Side-chain chemistry of a minibinder against Mediator subunit 11

A helical surface that mixes hydrophobic and charged side chains poses a double problem: a binder has to cover the nonpolar groups closely while leaving the charges either paired or in water. Here that surface belonged to Mediator of RNA polymerase II transcription subunit 11 from Saccharomycetaceae, and the binder was a 94-residue miniprotein that faced it with two helices.

Target sequence: MLPEYVQERLESLNEIDLKLCSLLQETSQIVNSYSELKRGNSTVKPQFEEHLKEFYLNLDVATTNLRKEIQLLDENIGTRLLPINVNKKALGQDTDVLVEQISLLKDILNDKKED

Starting binder sequence: PSNGEELEEIFREKGERAARIAKRIRREYGKLLRRTKDLEIKLFILEIWKAVTEPFIEIFEGYGMPDKVEEYRRLLEEIEEMIEEVKRRIRRQR

Predicted starting complex, target first:
Amino acid sequence: MLPEYVQERLESLNEIDLKLCSLLQETSQIVNSYSELKRGNSTVKPQFEEHLKEFYLNLDVATTNLRKEIQLLDENIGTRLLPINVNKKALGQDTDVLVEQISLLKDILNDKKED
Amino acid sequence: PSNGEELEEIFREKGERAARIAKRIRREYGKLLRRTKDLEIKLFILEIWKAVTEPFIEIFEGYGMPDKVEEYRRLLEEIEEMIEEVKRRIRRQR
Repeated sequence: MLPEYVQERLESLNEIDLKLCSLLQETSQIVNSYSELKRGNSTVKPQFEEHLKEFYLNLDVATTNLRKEIQLLDENIGTRLLPINVNKKALGQDTDVLVEQISLLKDILNDKKED
Repeated sequence: PSNGEELEEIFREKGERAARIAKRIRREYGKLLRRTKDLEIKLFILEIWKAVTEPFIEIFEGYGMPDKVEEYRRLLEEIEEMIEEVKRRIRRQR
């Protein structure tokens, strides 16, 4: 018998939990695809890149949505002591971090071609 | 109890659940790392583990769990040290 506002917060936090849990399965997909690339099966390269992209996108969504929930909590309670920076990391700022992480992993893979 | 008190209880419960999820993830990456003999694959796993660990520090800050923040900052330092050691070993093989 939770108020509708509280139920909405719970559902949002449950979605965040699900994104975090999915990272284990995505890790397995990344490792399996990488192992196939090392065995010389280059046909999985698009799948490997898509798994990396999905992994980091899901991670970005989870952290962005949690920041929003913390901001809503602060607005409705008014007593929470939070770092001043929380609002600066809302919405979309982690895209540059995502691009850097993908690029780093691609560099690691390309370096393996050297003798 | 007010809406504020119910929300605080919900956030506390979700913080505890996030801690259980983080502990399971930590265990699974530890197992994966131990099963991996190829140093370049081991480095790849460590980089992913670092990327997963960093947002959990932020999540525990948001849930107000300073003991978990400190615990996972130490884990991040350990992962970074392992990354540098594996990179050094890869250079020695070449």

All structures and effects described here came from computational prediction of the interface, and none was measured. Each mutation was made in the binder, on the best design so far, and judged against that design.

Round 1. The predicted effect of K14W was negative. In the binder's first helix, Lys14 had lain against target Leu13, hydrogen-bonded to Asn14 and formed a salt bridge with Asp17. With tryptophan, the binder could not be placed reliably. A bulky, neutral indole cannot replace that charge pair, which may account for the loss.

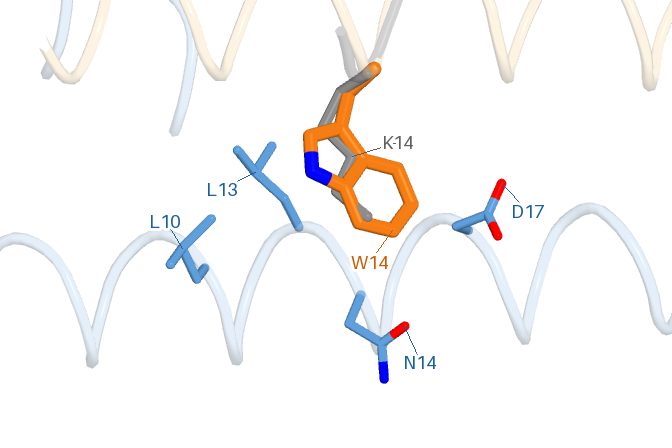
K14W, with the old side chain in gray, the new one in orange, and target Leu10, Leu13, Asn14 and Asp17 in blue. Each close-up shows one of several predicted models, with close polar atoms joined by dashes; the discussion ignores those that don't recur across predictions.

Round 2. I21V left computed binding about level and was not kept. Ile21, in the first helix, had reached target Leu20 and Cys21, whereas the shorter valine met only Cys21. Binder Leu7 also lost touch with target Arg9. The interface apparently tolerated this small loss of packing.

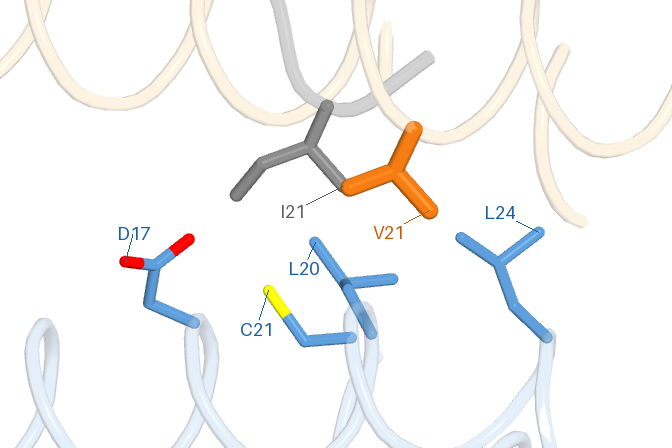
I21V beside target Asp17, Leu20, Cys21 and Leu24.

Round 3. G4V scored about the same as the starting design, so glycine stayed. Near the beginning of the first helix, Gly4 had only grazed target Ile77. Valine packed against it, and binder Ile45 gained contact with target Val31, but the added nonpolar contact brought no clear benefit.

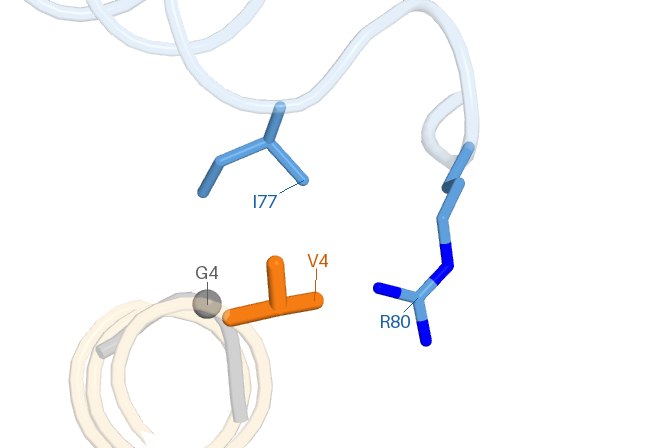
G4V with target Ile77 and Arg80.

Round 4. With D38E, computed binding went down. Asp38, in a binder loop, had made marginal contact with target Lys38, and the glutamate variant gave no trustworthy arrangement of the complex. Since both residues are acidic, the cause may lie in side-chain length or the shape of the loop.

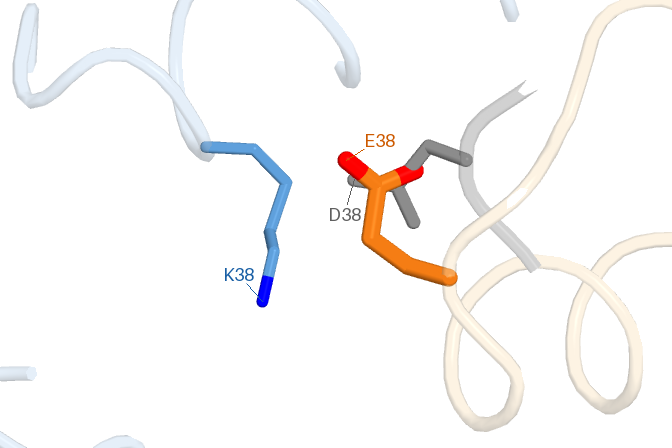
D38E near target Lys38.

Round 5. Y29F made little difference to the predicted interaction and was set aside. Tyr29, in the first helix, had both packed against target Thr27 and hydrogen-bonded to it. Phenylalanine, lacking the hydroxyl, found no lasting partner. The binder shifted, its Glu40 lost a salt bridge to target Lys38, and its Phe44 left target Ile30. The contacts did not explain why this cost so little.

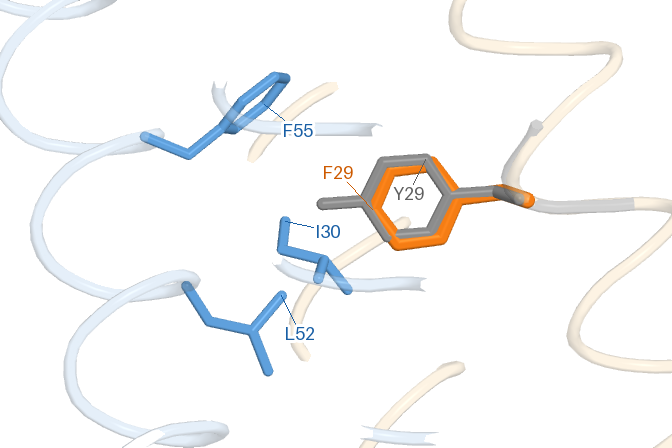
Y29F with target Ile30, Leu52 and Phe55, the old binder overlaid on the new pose.

Round 6. F11V came out roughly even in the prediction and was not adopted. From the first helix, Phe11 had spanned target Leu13, Glu69 and Leu73, while valine only brushed Leu73. A large ring can look well seated and still be dispensable in the model.

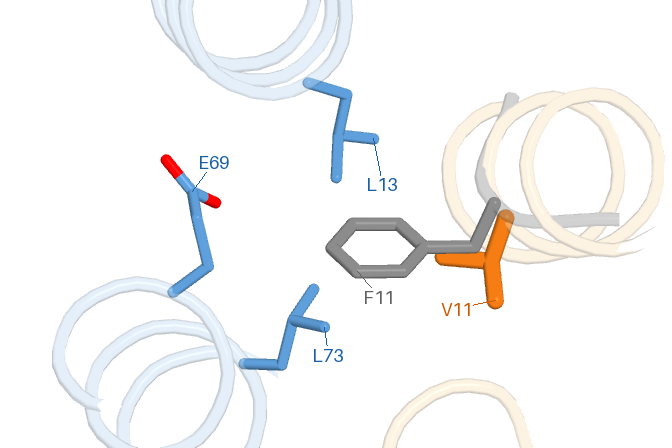
F11V among target Leu13, Glu69 and Leu73.

Round 7. F11D had an essentially neutral predicted effect, and the starting design remained the best so far. Aspartate held none of the ring's contacts, and the binder moved. Its Lys14 lost the polar links to target Asn14 and Asp17, and its Leu7 left target Arg9. New packing of binder Asp38 on target Lys38 and binder Ile45 on target Val31 may have compensated.

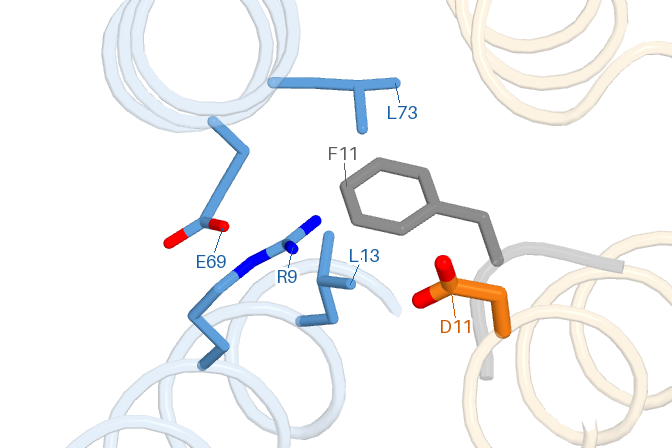
F11D among target Arg9, Leu13, Glu69 and Leu73.

Round 8. P55A made the modelled interaction much stronger and was carried forward. Pro55, within the second helix, had rested on target Leu59, while alanine only skimmed Leu59 and Thr63. The gains lay elsewhere along that helix: binder Ile41, Ile45 and Glu58 picked up target Ser35, Val31 and Thr63, respectively, although binder Glu40 stopped packing against target Lys112. Proline lacks the backbone NH needed for helical hydrogen bonding, so alanine probably allowed a more regular helix that fitted the target better.

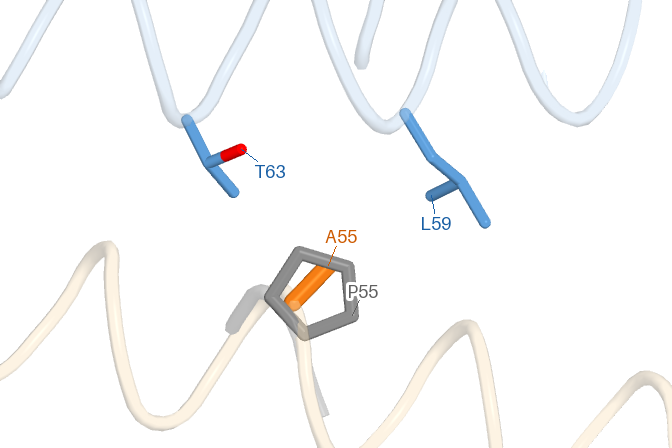
P55A with target Leu59 and Thr63, the old binder overlaid on the new pose.

Round 9. Y63F scored far below the best design so far, which now contained Ala55. Tyr63, in the second helix, had lain against target Leu66, and with phenylalanine the binder's placement became uncertain. The hydroxyl therefore seemed to matter, though no hydrogen bond to the target was seen that would explain why.

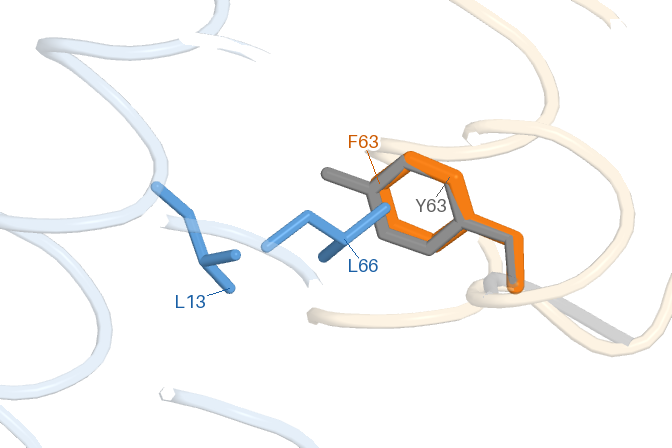
Y63F with target Leu13 and Leu66, the variant overlaid on the earlier pose.

Round 10. Computed binding went down sharply with Y63V. Where Tyr63 had met target Leu66, there was again no dependable model of the complex. Valine is short and poorly suited to helices, but phenylalanine had also lost heavily, suggesting that this position needed more than hydrophobicity.

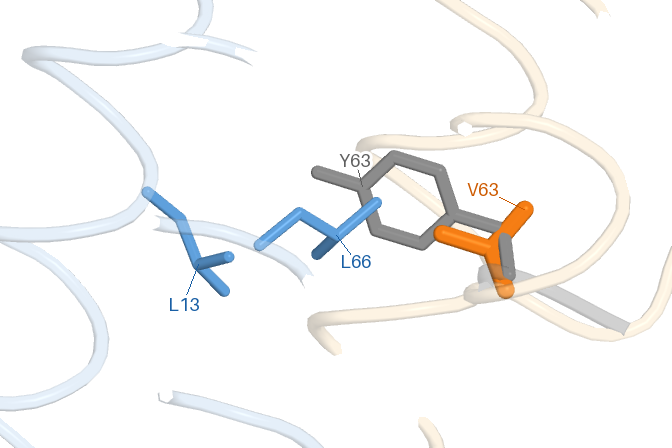
Y63V with target Leu13 and Leu66, the variant overlaid on the earlier pose.

Round 11. L7W came out far behind in the prediction. In the best design so far, Leu7 of the first helix packed against target Arg9. Tryptophan added target Leu10, Leu13 and Leu73, but the binder shifted and its Glu58 lost packing with target Thr63. The indole may have won its local contacts at the expense of the overall fit.

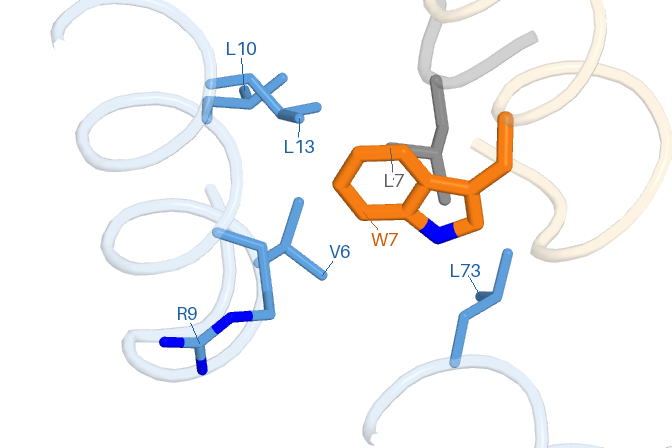
L7W with target Val6, Arg9, Leu10, Leu13 and Leu73, the old binder overlaid on the new pose.

Round 12. The predicted effect of E6L was positive, and it was kept alongside P55A. Glu6, in the first helix, had scarcely reached target Leu2, whereas leucine settled against Leu2, Pro3 and Val6. A nonpolar side chain plausibly suited this greasy patch at the target's N terminus better than a carboxylate, which is costly to remove from water. Binder Glu8 also gained contact with target Leu81, and binder Val52 with target Leu59.

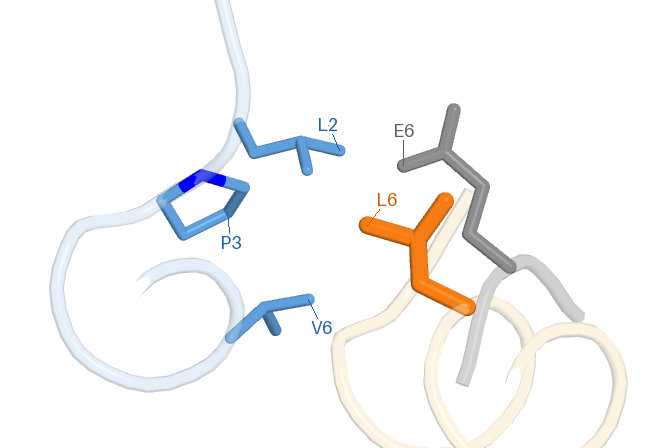
E6L with target Leu2, Pro3 and Val6, the old binder overlaid on the new pose.

Round 13. I59L left the modelled interaction much as it was, so isoleucine stayed. Ile59, in the second helix, had touched target Thr63 and Leu66, and leucine added Leu20. Among other changes, binder Glu40 gained packing with target Lys38 while binder Phe44 lost target Leu105. The two isomers appeared interchangeable here.

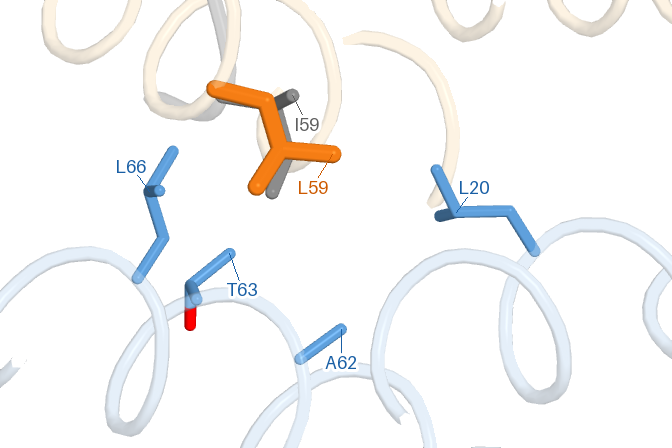
I59L among target Leu20, Ala62, Thr63 and Leu66.

Round 14. With L6F, the modelled interaction got much weaker. Phenylalanine kept leucine's contacts with target Leu2 and Val6 but lost Pro3. The binder moved, and its Glu8 and Val52 gave up the contacts gained in round 12. The patch seemed to select for shape, accepting a branched aliphatic chain more readily than a flat, rigid ring.

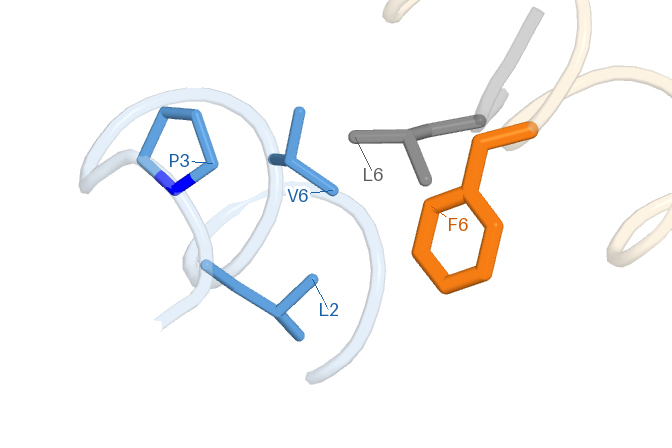
L6F beside target Leu2, Pro3 and Val6.

Round 15. E58F scored below the best design so far. Glu58, in the second helix, had packed against target Thr63 and formed a salt bridge with Arg67, while lying near the like charge of Asp94. Phenylalanine touched target Thr63, Arg67 and Leu91, and binder Glu61 reached target Pro83. However, binder Glu8, Phe11 and Ile41 lost target Leu81, Ile70 and Ser35, respectively. Those losses and the missing salt bridge probably outweighed the new packing and any relief from repulsion.

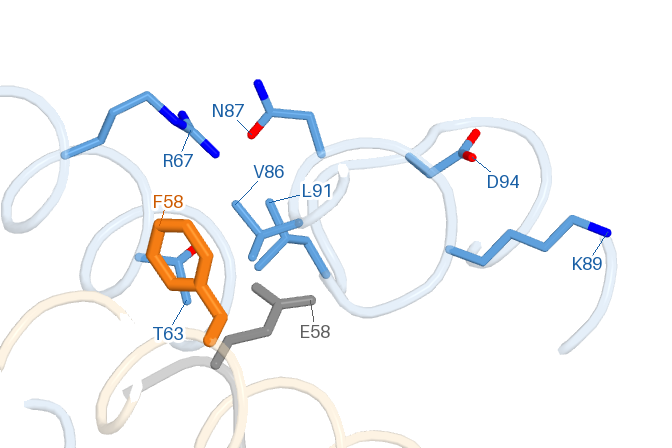
E58F with target residues including Thr63, Arg67, Leu91 and Asp94.

Round 16. Computed binding went up with I48L, which joined P55A and E6L. In the second helix, Ile48 had contacted target Phe55, while leucine reached both Phe55 and Ile30. Binder Tyr29 gained target Leu24, binder Glu8 lost target Leu81, and binder Glu58 no longer lay near target Asp94. Moving the branch one carbon farther from the backbone likely helped the side chain span its two hydrophobic partners.

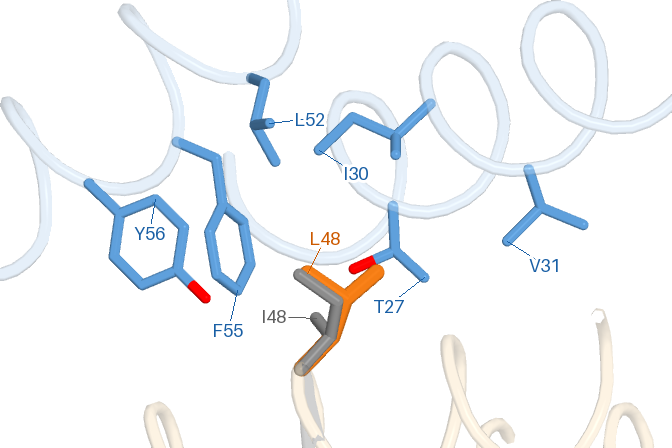
I48L with target residues including Ile30, Leu52 and Phe55, the old binder overlaid on the new pose.

Round 17. E8R came out neither clearly ahead nor behind in the prediction and was not retained. Glu8, in the first helix, had no consistent target partner by this stage, and arginine only grazed target Ile77. Reversing the charge presumably mattered little because the position lay at the rim of the interface.

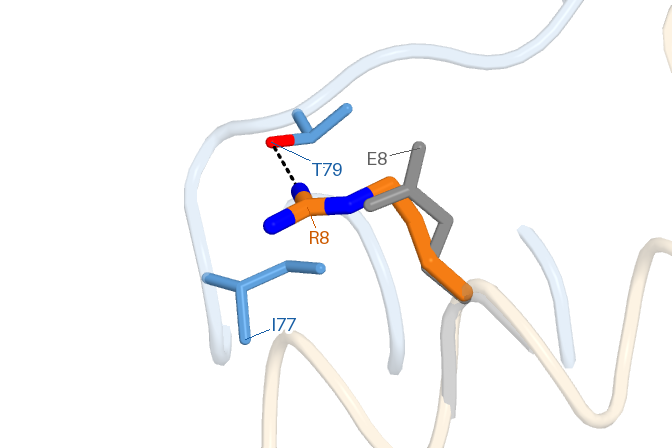
E8R with target Ile77 and Thr79, the old binder overlaid on the new pose.

Round 18. I10W had a strongly negative predicted effect. Both isoleucine and tryptophan rested on target Leu10 from the first helix, but with tryptophan, binder Asn3 lost target Pro3 and binder Leu6 lost target Leu2 and Pro3. The larger side chain may have prised the start of the helix away from the target's N-terminal patch.

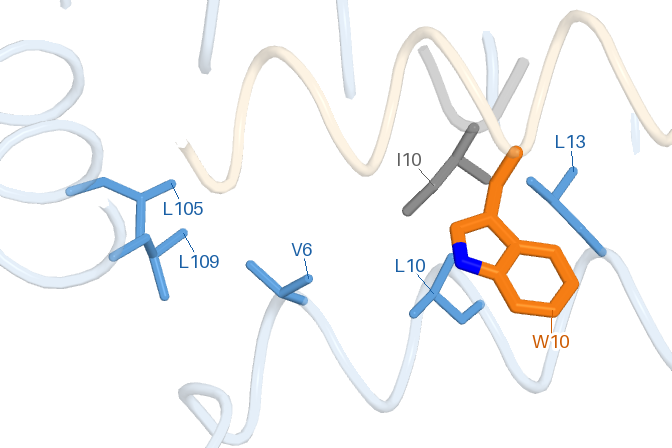
I10W with target Val6, Leu10, Leu13, Leu105 and Leu109.

The best design overall carried E6L, I48L and P55A. It scored far above the starting design, and its interface was predicted with confidence.

Final binder sequence: PSNGELLEEIFREKGERAARIAKRIRREYGKLLRRTKDLEIKLFILELWKAVTEAFIEIFEGYGMPDKVEEYRRLLEEIEEMIEEVKRRIRRQR

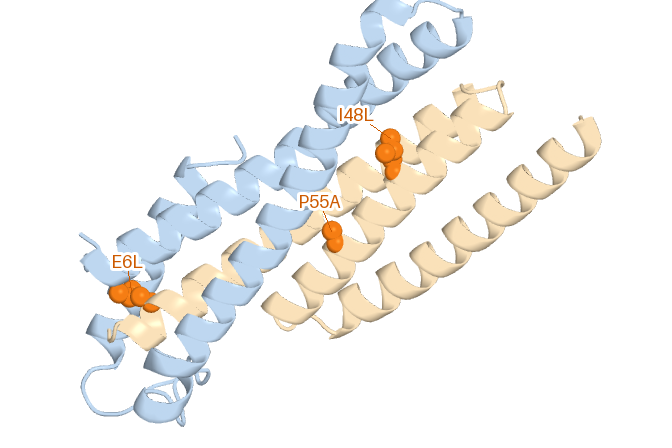
The whole final complex, with the target in pale blue, the binder in pale orange, and the side chains changed by E6L, I48L and P55A as orange spheres.

Taken together, the predictions favored modestly sized aliphatic side chains on this target's hydrophobic patches: binder Leu6 against target Leu2, Pro3 and Val6, binder Leu48 against target Ile30 and Phe55, and isoleucine or leucine at binder position 59. They strongly preferred helix-friendly alanine to proline at position 55. They also favored keeping binder Tyr63 against target Leu66, and the charges of binder Lys14, Asp38 and Glu58 opposite target Asp17, Lys38 and Arg67, respectively.

Binder positions 4, 8, 11, 21 and 29 tolerated the substitutions tried. The changes to avoid, by these predictions, were bulky aromatics at positions 6, 7 and 10, rings in place of the charges at 14 and 58, a longer acid at 38, and phenylalanine or valine at 63.